# Designing an antibody Fv against a KOW domain-containing protein

The target, a KOW domain-containing protein from Gammaproteobacteria: MEKEFYEGNRSKTMPFVINDTVEITFGPAEGKLAVVISIDPNELSMSYLVEQGDGSGDLVIEAKHLKLI

The starting Fv: VH: QVQLVQSGAEVKKPGSSVKVSCKASGYSLTNYYINWVRQAPGQGLEWIGQIYLGNGKTNYNAKFQGRVTITVDKSTTTAYMELSSLRSEDTAVYFCAGHRKSPGLAFLTYWGQGTTVTVSS VL: DIQMTQSPSSLSASVGDRVTITCKASQDIGKNLAWYQQKPGKAPKFLIYYASYLRWGVPDRFSGSGSGTDFTLTISSLQPEDFATYFCQQYKSLPYTFGQGTKLEIK

This is the structural model for those sequences.
């Protein structure tokens, strides 16, 4: 799981990988661009740590709320 | 957040070399580029080159190829730019600037304060 | 190399004016364009990235638009703190290149 992410091996179970550019599609940061920097899997859904593109901070966002750019 | 702090001003003679440092601090920086950009007095901005902190690979503007060497000390997270065979037209403020490796977001996000290099006889 | 041509080179305007600065790329760069503000004696500060996304904390009177080769920075109601030099920069391909700058002076 982590190997696929850091090696950039995208799949149905790993929809985003390290250094992907994404748009946040829900929540307070909706409409912002970000970079995927790590995975944060939990019991219910895959989540990712993302770095906001303007350097304003890191967020944990569920995969369903991210769109690949 | 990332902070970039540069070494102090330099006064150099033509034909000599200058080495400017750029210390990066913040969270893990292995997926970052450090870029070097200069600005001659009253002029615009000129990209010199970059280094990827993850593997030390460099890219140089062809204008500077052969005179510039960009390196990194990973233990201190400090990038260096060395410019040799200095001429008066190399007088400028030299900035380091960083961005994370990411398509579409490779603009210069974080900037150092600048280092003035003066080349005069 | 991709050349970036900015216009105008300088501009005088009054507080409250709408200001438009344009930037043209010699090749298609998609949306890989940033705008920077630089005040005298300071490093540039990015304002806008990916052609139209504002940096956190940048006032919403600033906006960016464009894709491909033609890009625009607009200040909808100029404020005294907006006097500065503005640069566009492409980051589609190396070497990264900048427009020559637009000096905005407040009347």

The site combines strand residues, including Thr21, Leu33, Ala34, Val35, Ile37 and Glu51, with a loop spanning Gly53 to Ser56. At the start, CDR-H3 covers the strands: VH Leu105 rests on a largely nonpolar patch, and VH Arg100 forms a salt bridge with Glu51. CDR-L2 and nearby framework residues meet Leu33 and the loop.

Binder residues are marked VH or VL, unmarked residues belong to the target, and numbering is sequential along each chain. Each step modifies the running best and is compared with it. All structures, and the effects inferred from them, are computed rather than measured.

## Step 1: VH Ser102Val, VH Phe107Gln, VL Tyr53Trp, VL Leu54Glu

Computed binding goes down, and the variant has no reliable placement on the target. In CDR-H3, VH Ser102 hydrogen-bonds to Thr21 and the Asn19 backbone, which valine's side chain cannot do. In CDR-L2, VL Tyr53 lies against Leu33, and VL Leu54Glu puts an acid near Asp54. Lost hydrogen bonds or charge repulsion could be responsible. The starting design stays.

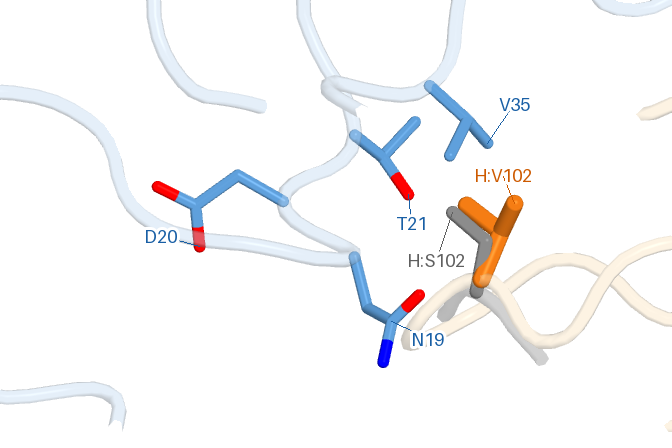
VH Ser102Val, laid onto the earlier pose near Asn19, Asp20, Thr21 and Val35, with the old side chain gray, the new one orange and target residues blue. In every panel, a dashed line is a polar contact in that particular model; the text follows the consensus of the predictions, so the two can differ.

## Step 2: VH Tyr32Phe, VH Asn55Asp, VH Pro103Arg, VH Gly104Leu

This variant outperforms the start in silico and becomes the running best. In CDR-H3, VH Leu104 packs against Thr21 and Ile69, where glycine only grazed Thr21. VH Arg103 trades proline's backbone hydrogen bond to Thr21 for one to the Ile69 backbone. VH Phe32 gives up a hydrogen bond to Glu51, while VH Asp55 stays clear of the target.

Elsewhere, CDR-H1 gains contacts with Ile18, Asn19 and Leu49, and VH Ser102 loses its bond to Asn19. Extra nonpolar burial plausibly helps, although no change is tested alone.

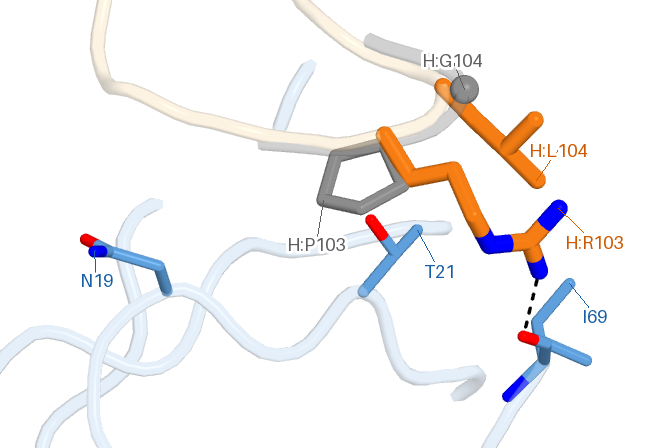
VH Pro103Arg and VH Gly104Leu beside Asn19, Thr21 and Ile69.

## Step 3: VH Ser28Val

The predicted effect of VH Ser28Val is neutral. Serine at this CDR-H1 position brushes Ile37, and valine packs against it. The pairing is chemically sensible, but an added contact need not improve a design. Serine is retained.

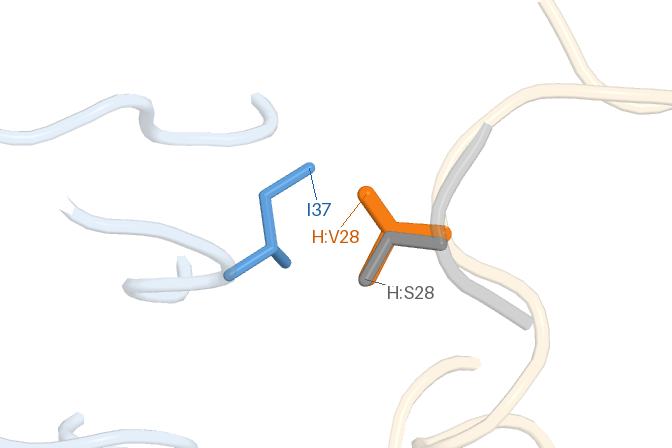
VH Ser28Val next to Ile37.

## Step 4: VH Leu105Tyr, VL Tyr50His, VL Leu54Gln, VL Trp56Leu

Together these changes bring a large predicted loss and are dropped. No dependable pose emerges, so only the old contacts can guide us. VH Leu105 fits against Thr21, Leu33, Ala34 and Val35, where tyrosine may be too bulky. In CDR-L2, VL Tyr50 covers Leu33 and VL Trp56 covers Asp54 and Ser56. Their smaller replacements may leave gaps.

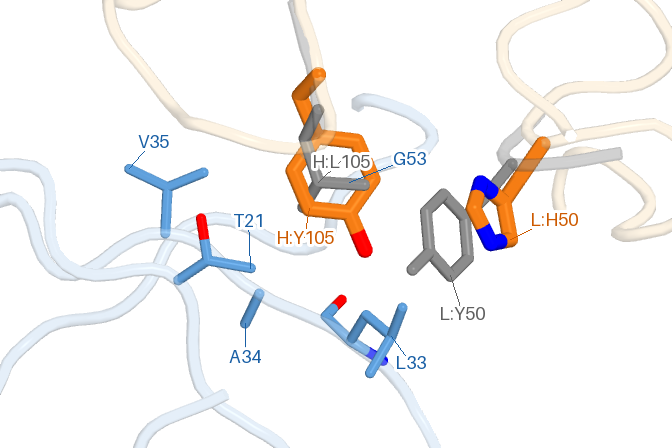
VH Leu105Tyr and VL Tyr50His with Thr21, Leu33, Ala34, Val35 and Gly53.

## Step 5: VH Tyr27Phe, VH Arg100His, VH Leu105Phe, VH Phe107Trp

Computed binding falls sharply, leaving the pose uncertain and the running best unchanged. VH Arg100 lies along Val35 and Ile37 while pairing with Glu51. Histidine, shorter and mostly uncharged, is unlikely to do both. VH Phe27 lacks the hydroxyl with which tyrosine can bond to Ser38, and the other changes add bulk to CDR-H3. Their separate costs are unknown.

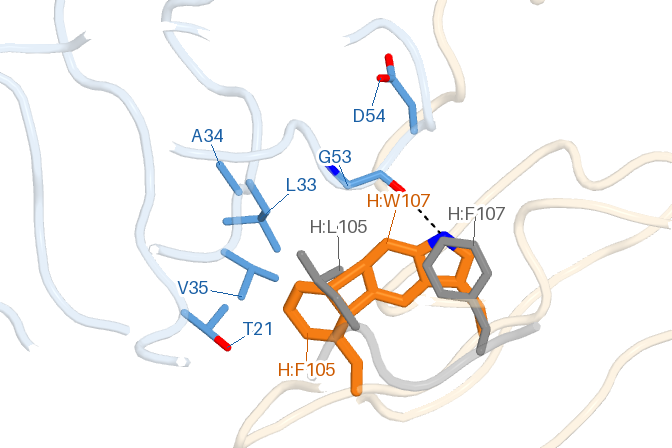
VH Leu105Phe and VH Phe107Trp with Thr21, Leu33, Ala34, Val35, Gly53 and Asp54.

## Step 6: VH Tyr27Glu, VH Tyr52Thr, VH Leu104Tyr, VH Tyr110His

This set performs about as well as the running best in silico and is not adopted. VH Tyr104 packs on Thr21 and Ile69 as leucine does, suggesting room for a ring. VH Glu27 loses the bond to Ser38 and only skims Leu49. VH His110, at the end of CDR-H3, loses tyrosine's hydrogen bond to Glu51, and VH Thr52 gives up a faint touch on Asn19. These contacts may be dispensable, or their loss may be offset, for instance by new packing of VH Ser28 on Ile37.

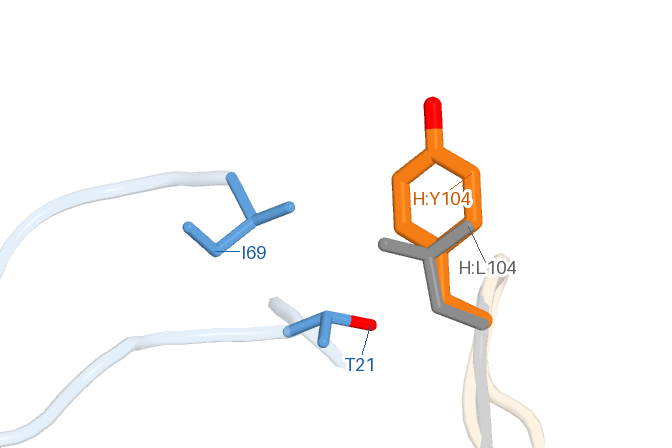
VH Leu104Tyr against Thr21 and Ile69.

## Step 7: VH Leu105Gly

VH Leu105Gly is predicted to destabilize the complex greatly, and no trustworthy pose remains. Glycine removes the side chain covering Thr21, Leu33, Ala34 and Val35, and may also loosen CDR-H3. Because this change stands alone, it directly supports leucine as an anchor. With the earlier aromatic variants, it suggests that the patch needs both nonpolar bulk and a matching shape. Leucine stays.

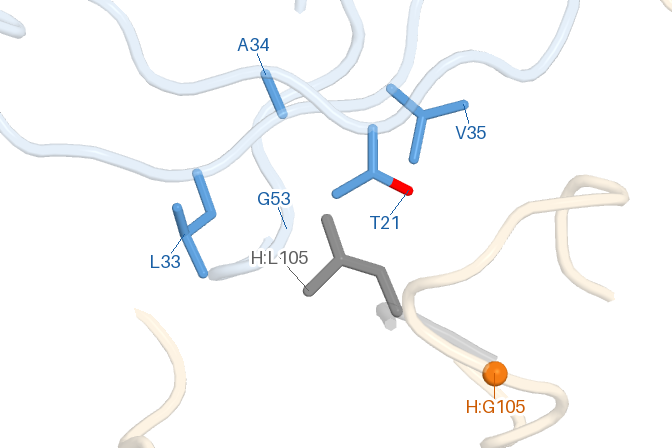
VH Leu105Gly beside Thr21, Leu33, Ala34, Val35 and Gly53.

## Step 8: VH His99Asn, VH Arg103Lys, VH Thr109Ser, VL Arg55Gln

The predicted effect is negative, so none of these is kept. VH Lys103 preserves the bond to the Ile69 backbone and adds a backbone hydrogen bond to Thr21. VH positions 99 and 109 have no steady contact before or after. VL Arg55Gln removes a positive charge near Asp54, which might matter, but both residues merely graze it. The contacts offer no clear explanation.

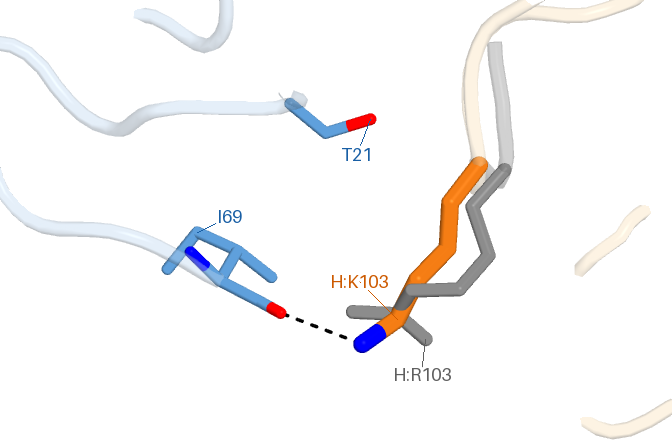
VH Arg103Lys near Thr21 and Ile69.

## Step 9: VL Tyr49Asn

A large predicted loss follows VL Tyr49Asn, with no well-defined pose. This framework tyrosine lies against Gly53 and Asp54 and hydrogen-bonds to the Asp54 backbone. Glycine leaves the loop's backbone exposed to a flat ring. Asparagine can form hydrogen bonds too, but probably lacks the reach and surface, so tyrosine is kept.

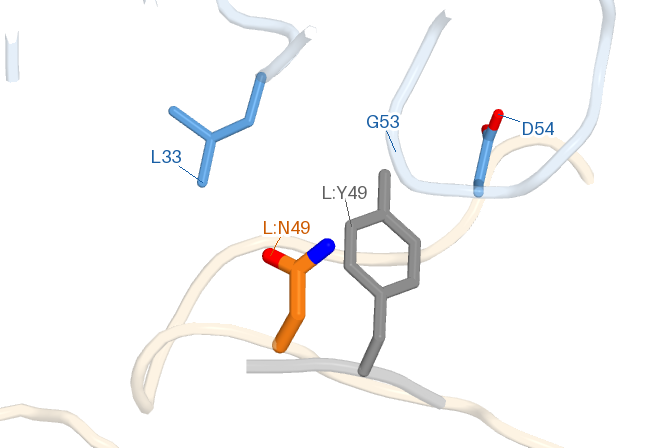
VL Tyr49Asn with Leu33, Gly53 and Asp54.

## Step 10: VH Tyr27Val

VH Tyr27Val underperforms in silico, cannot be placed with confidence and is discarded. Tyrosine reaches from CDR-H1 to bond with Ser38 and pack on Leu49, which short, branched valine is unlikely to match. Yet glutamate loses most of those contacts in the neutral step 6. Valine may therefore suit the loop poorly, or the companion changes in that step may compensate.

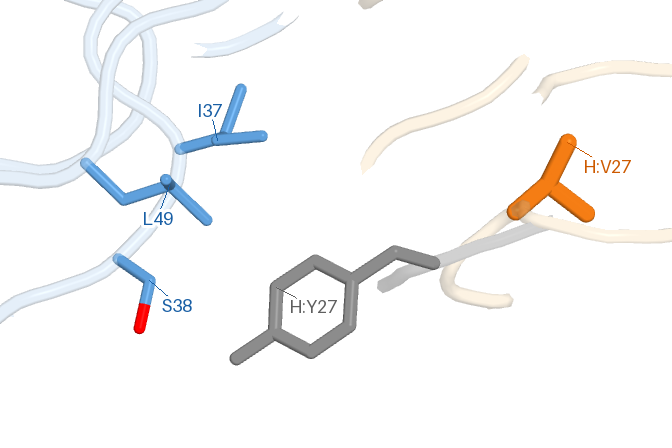
VH Tyr27Val near Ile37, Ser38 and Leu49.

## Step 11: VL Asn32Leu

With VL Asn32Leu, computed binding goes up, giving a new running best. Neither residue at this CDR-L1 position steadily touches the target. The new contact appears elsewhere, as a backbone hydrogen bond from VH Arg103 to Thr21. Leucine may help position CDR-H3, but that same bond accompanies a loss in step 8, so the cause remains uncertain.

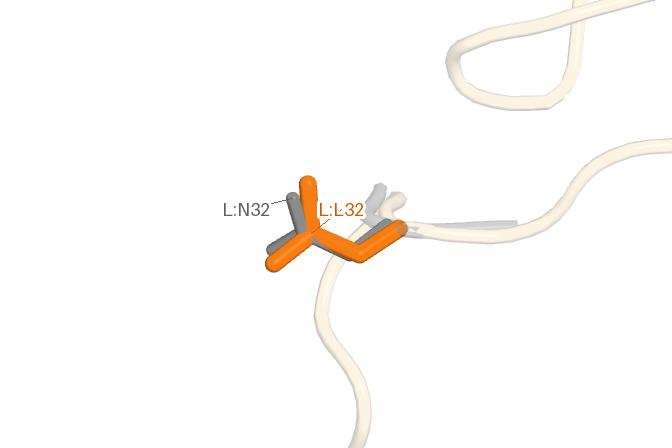
VL Asn32Leu, with no target residue close enough to be drawn.

## Step 12: VH Tyr52Phe, VH Leu105His, VH Tyr110Asn, VL Tyr49Ser

This combination underperforms badly in silico, yields no convincing pose and is set aside. It puts polar histidine on the patch of Leu33, Ala34 and Val35, and removes the VL Tyr49 ring from Gly53 and Asp54. Steps 7 and 9 show that both positions are sensitive, making them the likeliest causes. The tyrosine through which VH position 110 bonds to Glu51 is also gone.

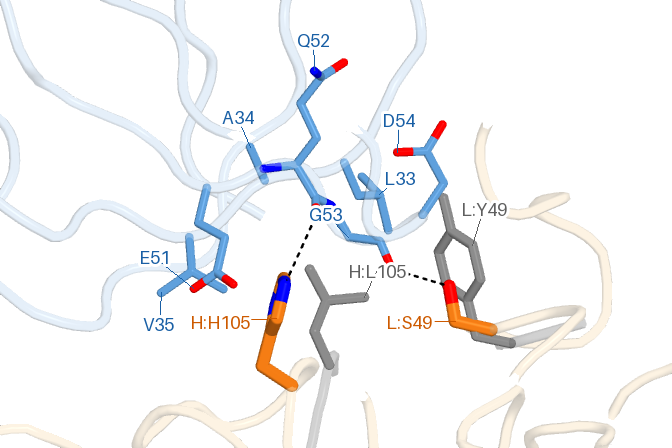
VH Leu105His and VL Tyr49Ser with Leu33, Ala34, Val35, Glu51, Gly53 and Asp54.

## Step 13: VH Arg103Gly

The predicted effect of VH Arg103Gly is negative. Arginine bonds to Thr21 through its own backbone and also to the backbone of Ile69, the last residue shown, whereas glycine only brushes Thr21. Lost reach and greater loop flexibility are plausible reasons. Arginine remains.

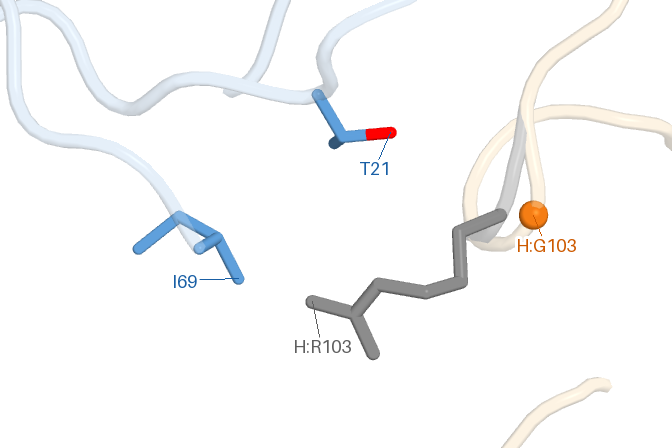
VH Arg103Gly beside Thr21 and Ile69.

## Step 14: VH Tyr52Leu, VH Thr109Ser

This pair is predicted to stabilize the complex and is carried forward. In CDR-H2, VH Leu52 loses tyrosine's light touch on Asn19, and VH position 109 stays off the target. VH Asn31 shifts its packing from Ile18 to Asn19, while VH Arg103 loses its backbone bond to Thr21. The benefit may come from loop adjustment, but the contacts neither explain it nor show which change matters.

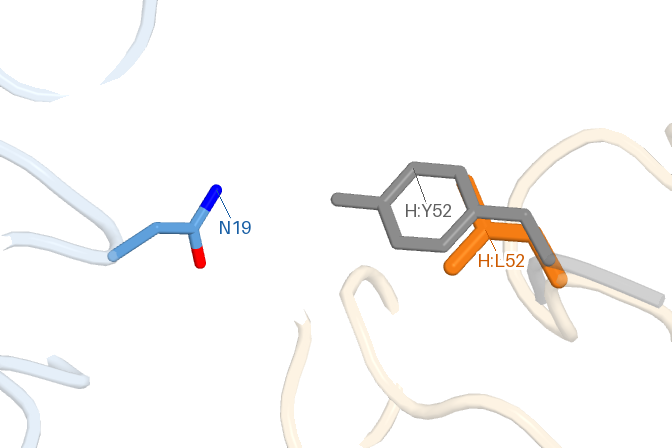
VH Tyr52Leu near Asn19.

## Step 15: VH Arg103Lys, VH Leu104Val, VH Ser109Thr, VL Leu32Asn

Computed binding drops steeply, and the running best stands. VH Leu104 packs on Thr21 and Ile69 and makes a backbone hydrogen bond to Thr21. The shorter valine keeps only the Thr21 packing. VH position 103 makes just glancing contacts with either side chain. The other changes, both off the interface, undo step 11 and part of step 14, so valine cannot take all the blame.

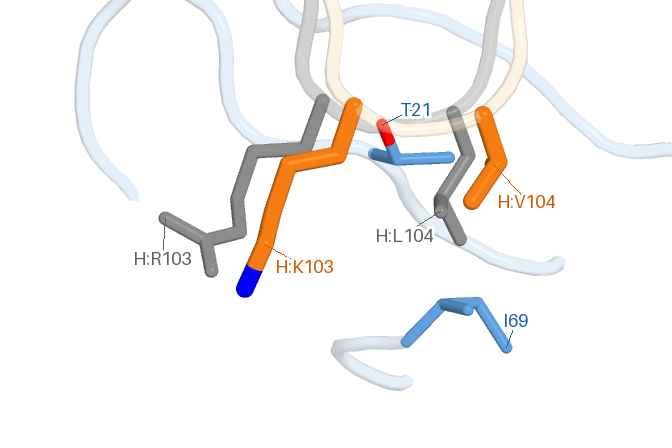
VH Leu104Val and VH Arg103Lys with Thr21 and Ile69.

## The best design

The overall best comes from step 14: VH: QVQLVQSGAEVKKPGSSVKVSCKASGYSLTNFYINWVRQAPGQGLEWIGQILLGDGKTNYNAKFQGRVTITVDKSTTTAYMELSSLRSEDTAVYFCAGHRKSRLLAFLSYWGQGTTVTVSS VL: DIQMTQSPSSLSASVGDRVTITCKASQDIGKLLAWYQQKPGKAPKFLIYYASYLRWGVPDRFSGSGSGTDFTLTISSLQPEDFATYFCQQYKSLPYTFGQGTKLEIK

It carries Tyr32Phe, Tyr52Leu, Asn55Asp, Pro103Arg, Gly104Leu and Thr109Ser in VH, and Asn32Leu in VL. It far outperforms the start in silico, with a confidently predicted interface.

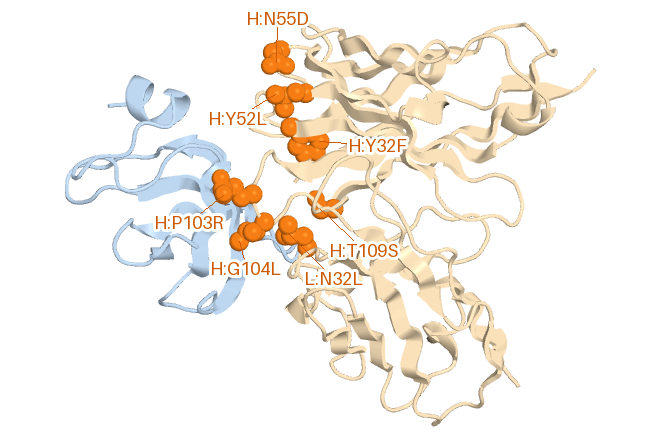
The whole final complex, with the target pale blue, the binder pale orange and side chains that differ from the start as orange spheres.

## What this target wants from a binder

The predictions most clearly favor leucine at VH 105, against Thr21, Leu33, Ala34 and Val35, and tyrosine at VL 49, against Gly53 and Asp54. Single changes also support VH Tyr27 over valine, VH Arg103 over glycine and, away from the interface, VL Leu32 over asparagine.

Grouped changes give weaker support for a nonpolar or aromatic side chain at VH 104 long enough to reach Ile69, arginine at VH 100 for Glu51, and serine's hydroxyl at VH 102 for Thr21. The same holds for the aromatic rings at VL 50, 53 and 56, which cover Leu33 and the Asp54 loop.

Above all, the predictions advise against shrinking VH Leu105 or VL Tyr49. Rings at VH 105 and an acid near Asp54 also look risky, although each appears only alongside other changes.